The target is a bacterial DUF2325 domain-containing protein.

Target sequence: MCIALIGGMDRLGKHYLEEAQRAGVKLQFFSTSENNIAAKLKKADAMVIFTNKVSHRVKIEAMQVAKANNIPVLMEHACGVCTFRNCLQCLANNCH

Starting binder sequence: SKKMLKDNRSELEYFERMLRMMIKNVPKKLPALKKRLRAMLKELRKLVEAAIAESKANKATDREMQDKVFKVLFDMFDPINKAIAAAQ

The predicted pose of the binder on its target:
Amino acid sequence: MCIALIGGMDRLGKHYLEEAQRAGVKLQFFSTSENNIAAKLKKADAMVIFTNKVSHRVKIEAMQVAKANNIPVLMEHACGVCTFRNCLQCLANNCH
Amino acid sequence: SKKMLKDNRSELEYFERMLRMMIKNVPKKLPALKKRLRAMLKELRKLVEAAIAESKANKATDREMQDKVFKVLFDMFDPINKAIAAAQ
Repeated sequence: MCIALIGGMDRLGKHYLEEAQRAGVKLQFFSTSENNIAAKLKKADAMVIFTNKVSHRVKIEAMQVAKANNIPVLMEHACGVCTFRNCLQCLANNCH
Repeated sequence: SKKMLKDNRSELEYFERMLRMMIKNVPKKLPALKKRLRAMLKELRKLVEAAIAESKANKATDREMQDKVFKVLFDMFDPINKAIAAAQ
């Protein structure tokens, strides 16, 4: 399973990658400083968007990419490592 | 433009499908939460249509209308997350 993460903090990137490795998923991380997601996104089975640190235009781009590629989206306002871990658990179990 | 209006309504339909799935996944032991989330979904449609109508009345550009519609859509997730957390 490959997951795209949009809008996490750059300095937490290693922690997000470690959580993905523990969950057995491949992670493509786009930090709050990233742009042009449409050109850079590889195949993903799900997308997680952390909305509190991401510009409005980046969120729109991410949602449009997800819609165009039929990728389910999970949005969270917080961008901590625990929040990301919970997102991975929800995506693995289809829980809400 | 007519294309932008169609696109904005398509975005609403996509969000509505996502929200219906979230509601379906709420545990059956929490029927009050499901009722609240269904009410929020009805409110989302009203808010999106109001944003479109306001944008047309103000002669907003296609970009300005898109920005308003997506802001309404994105702002709905925070109350939904809080409602789910409060039920736990």

The structures and effects we will discuss were computed from a structural model, so they are plausible predictions that no experiment has checked.

## Round 1: F70→Y

We begin on the binder's third helix, where F70→Y left predicted binding essentially unchanged. The phenylalanine had rested against the target's I60 and M63, and the tyrosine kept only I60. Apparently either ring could serve on this hydrophobic patch. The starting design remained our reference, meaning the best design so far.

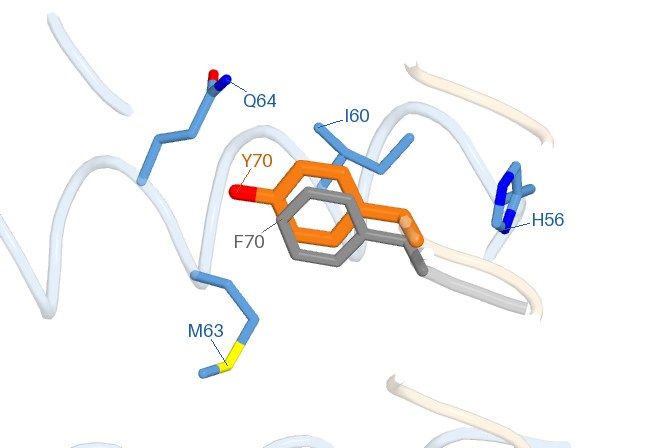
Binder F70→Y, with the old side chain gray, the new one orange, and target H56, I60, M63 and Q64 blue. In every panel, a dashed line is a polar contact in that particular model; the text goes by what most predictions agree on, which may be fewer bonds.

## Round 2: R63→W and K71→S

With R63→W and K71→S, both on helix 3, the binder was predicted to bind worse. Its R63 had sat near the target's R57, positive beside positive, and its K71 had grazed target H56. You might expect removing a repulsion to help, but the variant could not be placed reliably, and the old contacts do not explain the loss.

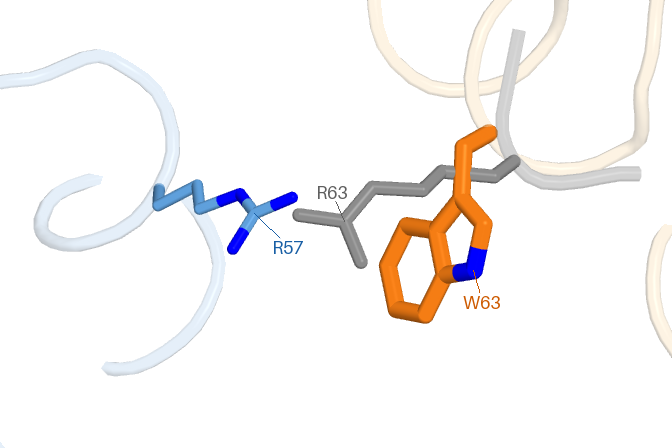
Binder R63→W beside target R57.

## Round 3: Y14→W and F74→Q

Next came Y14→W on helix 1 and F74→Q on helix 3, and predicted affinity decreased. Binder Y14 had lain against target M63 and K67 and hydrogen-bonded to the backbone of I71. Binder F74 had nestled among the target's H56, K59, I60, M63 and M75. No dependable pose emerged. Extra bulk at 14 or a polar amide in the largely nonpolar site around 74 could have been responsible.

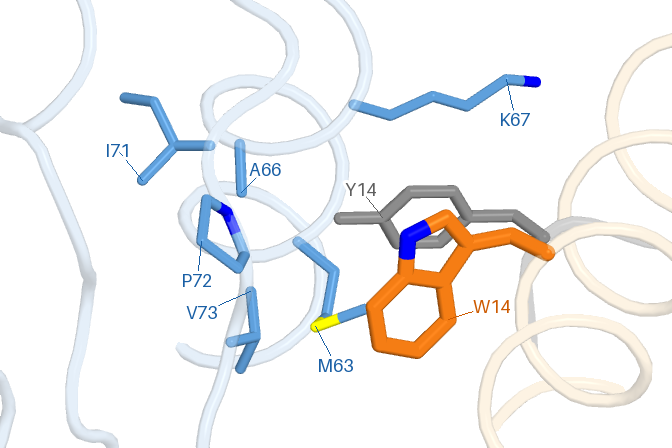
Binder Y14→W, overlaid on the reference pose, with target M63, A66, K67, I71, P72 and V73.

## Round 4: P27→H and K71→S

Pairing the loop substitution P27→H with K71→S reduced predicted binding. Binder P27 had made no consistent contact, K71 had only brushed target H56, and the variant's position was uncertain, so the contacts offer little explanation. K71→S was shared with round 2, but without a test of it alone we cannot blame it.

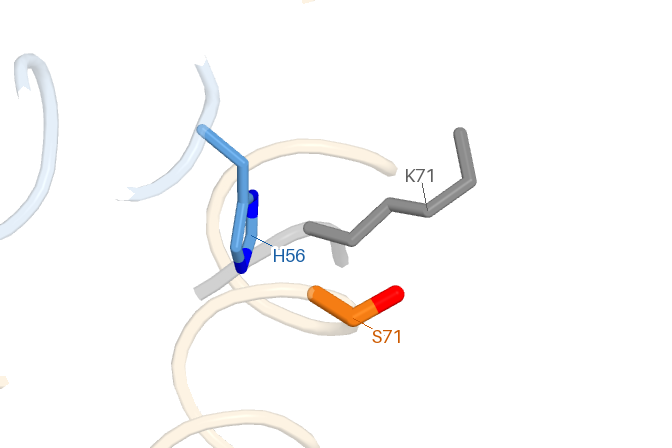
Binder K71→S near target H56.

## Round 5: F70→G and F74→W

Predicted affinity fell when F70→G and F74→W were made together. These binder phenylalanines, a helical turn apart, had both covered target I60 and M63, and without them the model found no convincing arrangement. Glycine removes a side chain and tends to loosen a helix, while tryptophan needs more room, so either may have hurt.

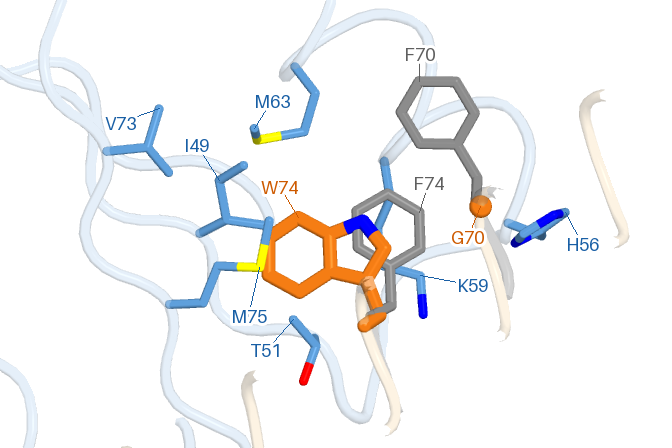
Binder F74→W and F70→G, overlaid on the reference pose, with target I49, T51, H56, K59, M63, V73 and M75.

## Round 6: E11→Q and F74→I

A variant carrying E11→Q on helix 1 and F74→I was predicted to bind worse. Binder E11 had formed a salt bridge with target K67, which neutral glutamine cannot do. Isoleucine kept position 74 hydrophobic, but its short, branched shape may not have spanned the site from target H56 to M75. With no trustworthy pose, both explanations stayed tentative.

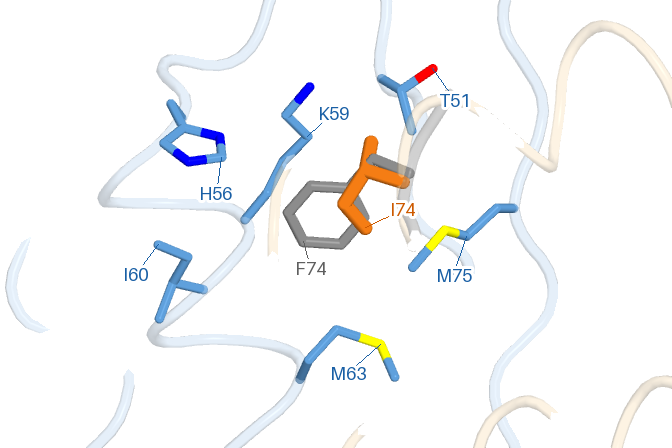
Binder F74→I, overlaid on the reference pose, with target T51, H56, K59, I60, M63 and M75.

## Round 7: F70→N and N81→K

The helix 3 pair F70→N and N81→K lowered predicted affinity. Binder N81 had only skimmed target M75, E76 and H77, whereas F70 had covered target I60 and M63. Trading that ring for a small polar group seems the likelier cause, although the pose was unresolved and neither substitution was isolated. The starting design was still the reference.

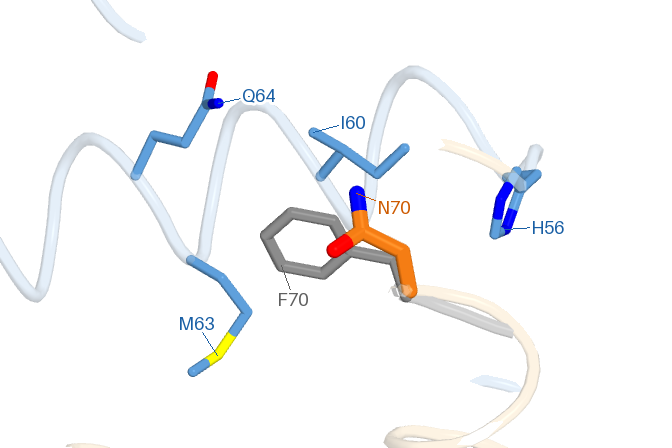
Binder F70→N, overlaid on the reference pose, with target H56, I60, M63 and Q64.

## Round 8: E11→S

The single substitution E11→S greatly improved predicted binding. Serine gave up the salt bridge to target K67 and instead hydrogen-bonded to both Q64 and K67. Now notice what happened a turn away: binder D7 took over the salt bridge and gained hydrogen bonds to those same target residues.

A shorter side chain at 11 probably let helix 1 settle into this polar network. Binder F15 lost contact with target M75, and binder F70 with target M63, evidently an affordable price. This variant became the reference.

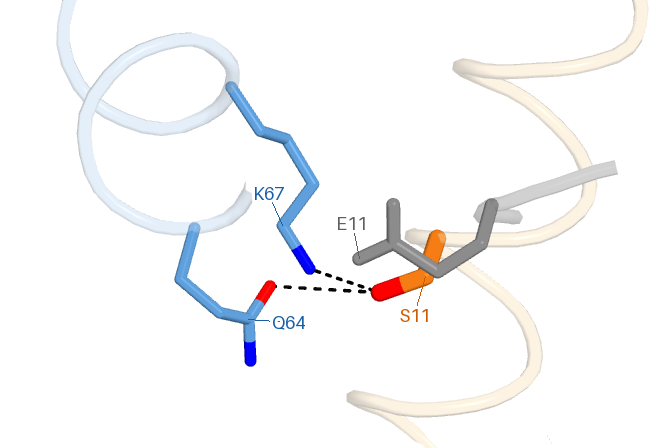
Binder E11→S with target Q64 and K67.

## Round 9: F70→Y and F77→Y

Adding two hydroxyls to helix 3, through F70→Y and F77→Y, increased predicted affinity. Binder Y70 kept its contacts with target I60 and Q64, reached M63 and hydrogen-bonded to Q64. Binder Y77 stayed against target M75 and added a hydrogen bond to its backbone, while binder F15 returned to that methionine.

Each tyrosine thus kept a ring in place while finding a polar partner. F70→Y alone had been neutral, but in a different background, so we cannot divide the credit. Both were carried forward.

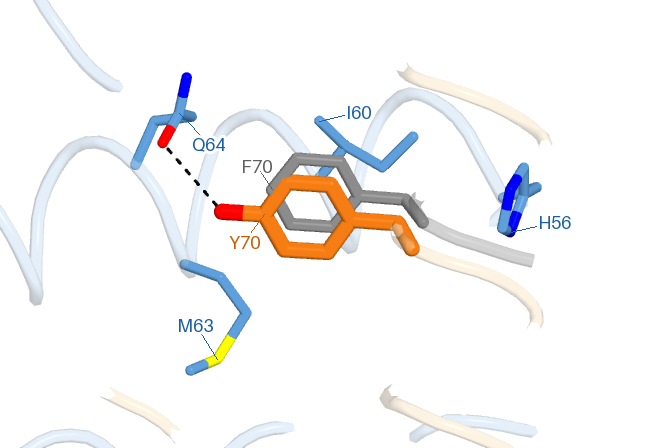
Binder F70→Y with target H56, I60, M63 and Q64.

## Round 10: S11→D and Y14→F

Back on helix 1, S11→D with Y14→F made no appreciable difference to predicted binding. Binder D11 hydrogen-bonded to target Q64 and formed a salt bridge with K67, while binder D7 lost its links to both. Binder F14 still lay against target M63, A66 and K67, without the hydrogen bond to I71. Elsewhere, binder S10 reached target K67 and binder M18 met target M63. Gains and losses seem to have balanced, and the reference stood.

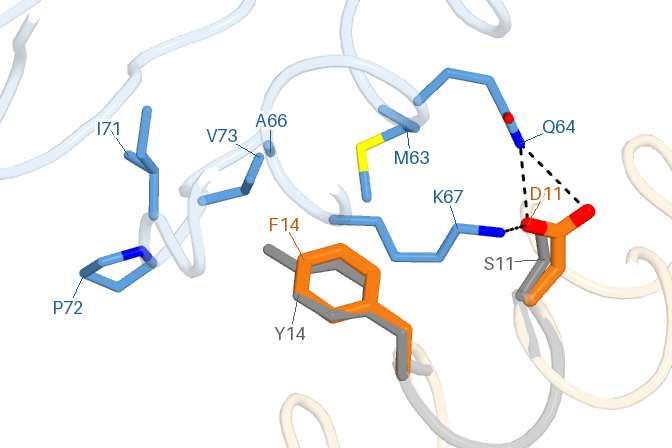
Binder Y14→F and S11→D with target M63, Q64, A66, K67, I71, P72 and V73.

## Round 11: Y14→I and Y70→W

Predicted affinity dropped sharply with Y14→I and Y70→W. Both binder tyrosines had touched target M63, and each had supplied a hydrogen bond, to the target's I71 backbone and to Q64 respectively. The variant had no reliable placement. Perhaps isoleucine could not stand in for a flat ring, or tryptophan was too large for its site.

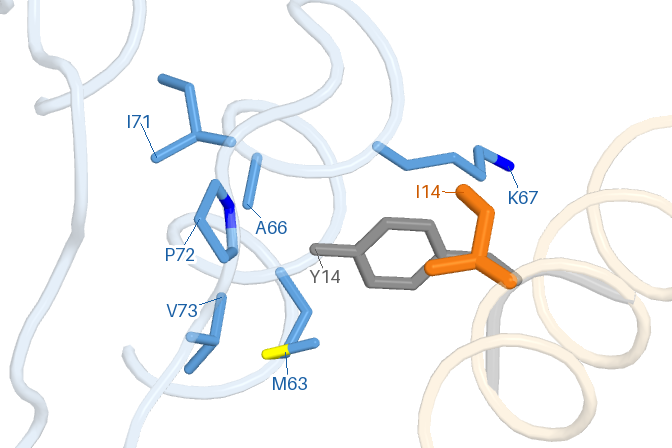
Binder Y14→I, overlaid on the reference pose, with target M63, A66, K67, I71, P72 and V73.

## Round 12: L5→E and D78→H

With L5→E on helix 1 and D78→H on helix 3, the design was predicted to bind better. Binder D78 had by now only a glancing contact with target H77. The histidine settled against both T51 and H77 of the target, and binder N81 gained a hydrogen bond to target E76. Position 5 made no lasting contact before or after. That suggests the new ring helped by covering more surface, though it was never tested separately. Both substitutions entered the reference.

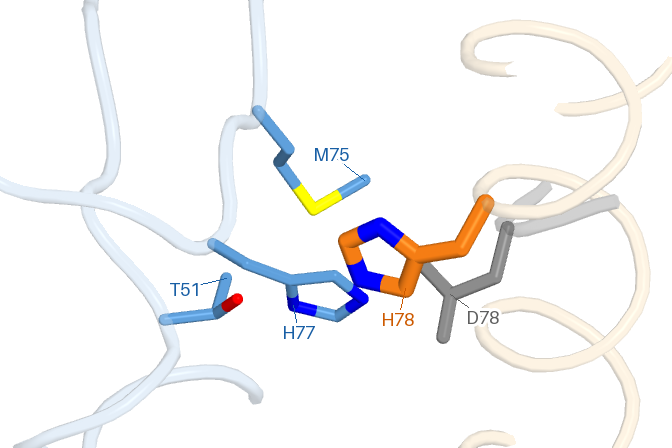
Binder D78→H with target T51, M75 and H77.

## Round 13: L73→F

On its own, L73→F on helix 3 reduced predicted binding. The leucine had not consistently touched the target, while the phenylalanine reached target M63 and M75, and binder S10 gained a hydrogen bond to target K67. However, binder D7 and S11 lost their hydrogen bonds to target Q64, and binder F15 left target M75. The added ring may have nudged helix 1 aside, a reminder that new contacts can cost existing ones.

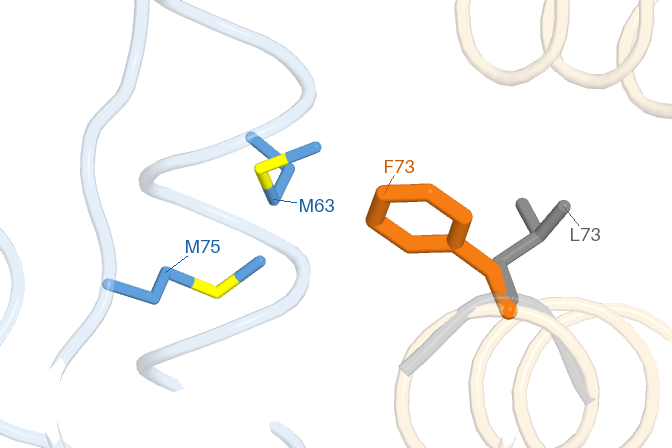
Binder L73→F with target M63 and M75.

## Round 14: F74→W and H78→I

Combining F74→W with H78→I gave a design predicted to bind far worse. Binder W74 kept target H56, K59 and M75 but exchanged M63 for I60. Binder I78 lost the histidine's hold on target T51 and H77. On helix 1, M18 gained target M75 while Y14 slipped off target A66. The larger ring may have shifted the fit just as position 78 let go.

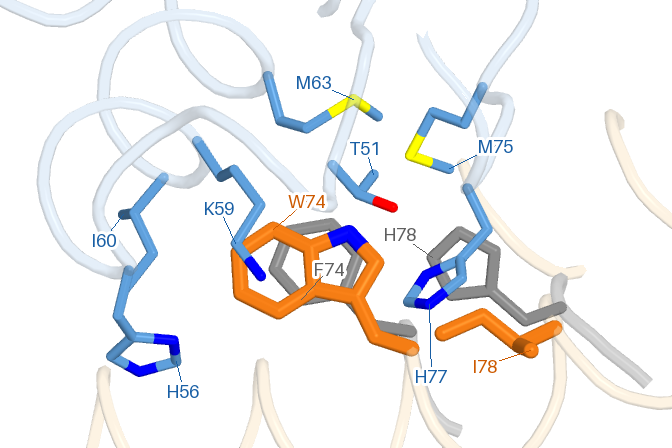
Binder F74→W and H78→I with target T51, H56, K59, I60, M63, M75 and H77.

## Round 15: F74→H and H78→T

At the same positions, F74→H and H78→T caused a large decrease in predicted affinity. The smaller, more polar H74 retained target K59 and M75 but lost H56 and M63. Binder T78 touched target M75, E76 and H77, but not T51. Binder Y14 moved from target M63 toward A66 and N70, and binder D7 and S11 released target Q64. Poorer coverage of target M63 plausibly contributed here, as in the previous round.

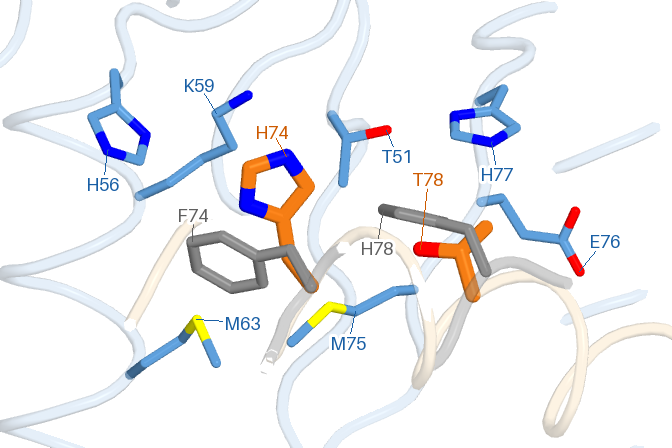
Binder F74→H and H78→T with target T51, H56, K59, M63, M75, E76 and H77.

## Round 16: Q66→E

Predicted binding held about level after Q66→E on helix 3. The glutamate turned a hydrogen bond with target R57 into a salt bridge, stayed against I60 and hydrogen-bonded to Q64. Meanwhile, binder S11 and Y70 lost their own hydrogen bonds to target Q64, which may have cancelled the gain. The substitution was not kept.

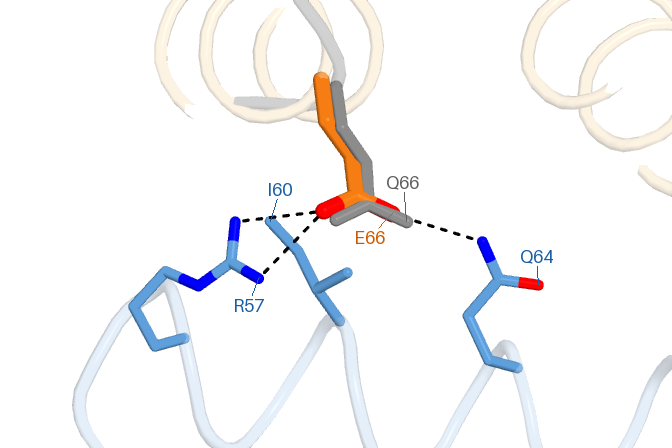
Binder Q66→E with target R57, I60 and Q64.

## What the predictions favor

The best design overall came from round 12. It carried L5→E, E11→S, F70→Y, F77→Y and D78→H, and was predicted to bind far better than the start.

Final binder sequence: SKKMEKDNRSSLEYFERMLRMMIKNVPKKLPALKKRLRAMLKELRKLVEAAIAESKANKATDREMQDKVYKVLFDMYHPINKAIAAAQ

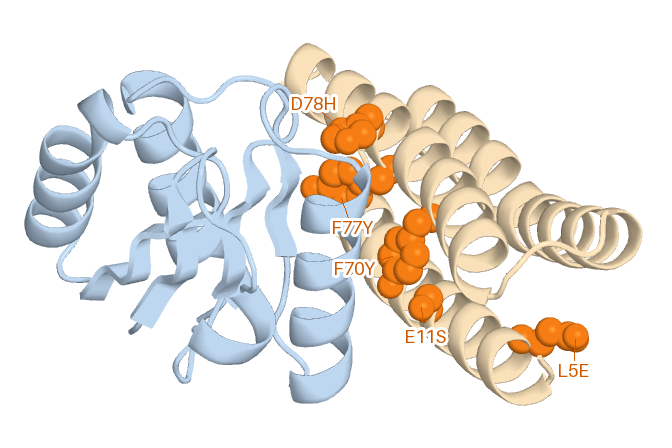
The final complex, with the target pale blue, the binder pale orange, and side chains that differ from the start as orange spheres.

So what does this target want? The predictions favor medium-sized aromatic rings over its I60, M63 and M75, supplied by binder positions 14, 15, 70, 74 and 77. Phenylalanine appears best suited to 74, while tyrosines at 70 and 77 can add hydrogen bonds. Beside that patch, they favor a short polar residue at binder 11, with an aspartate available for target K67; E11→S was the clearest single gain. At the other end, histidine at binder 78 appears to suit target T51 and H77.

The predictions argue against extra bulk at binder 73. They also discourage replacing F74, or putting tryptophan or a nonaromatic residue at 14 or 70, although those substitutions always came paired with another, so that advice is less certain.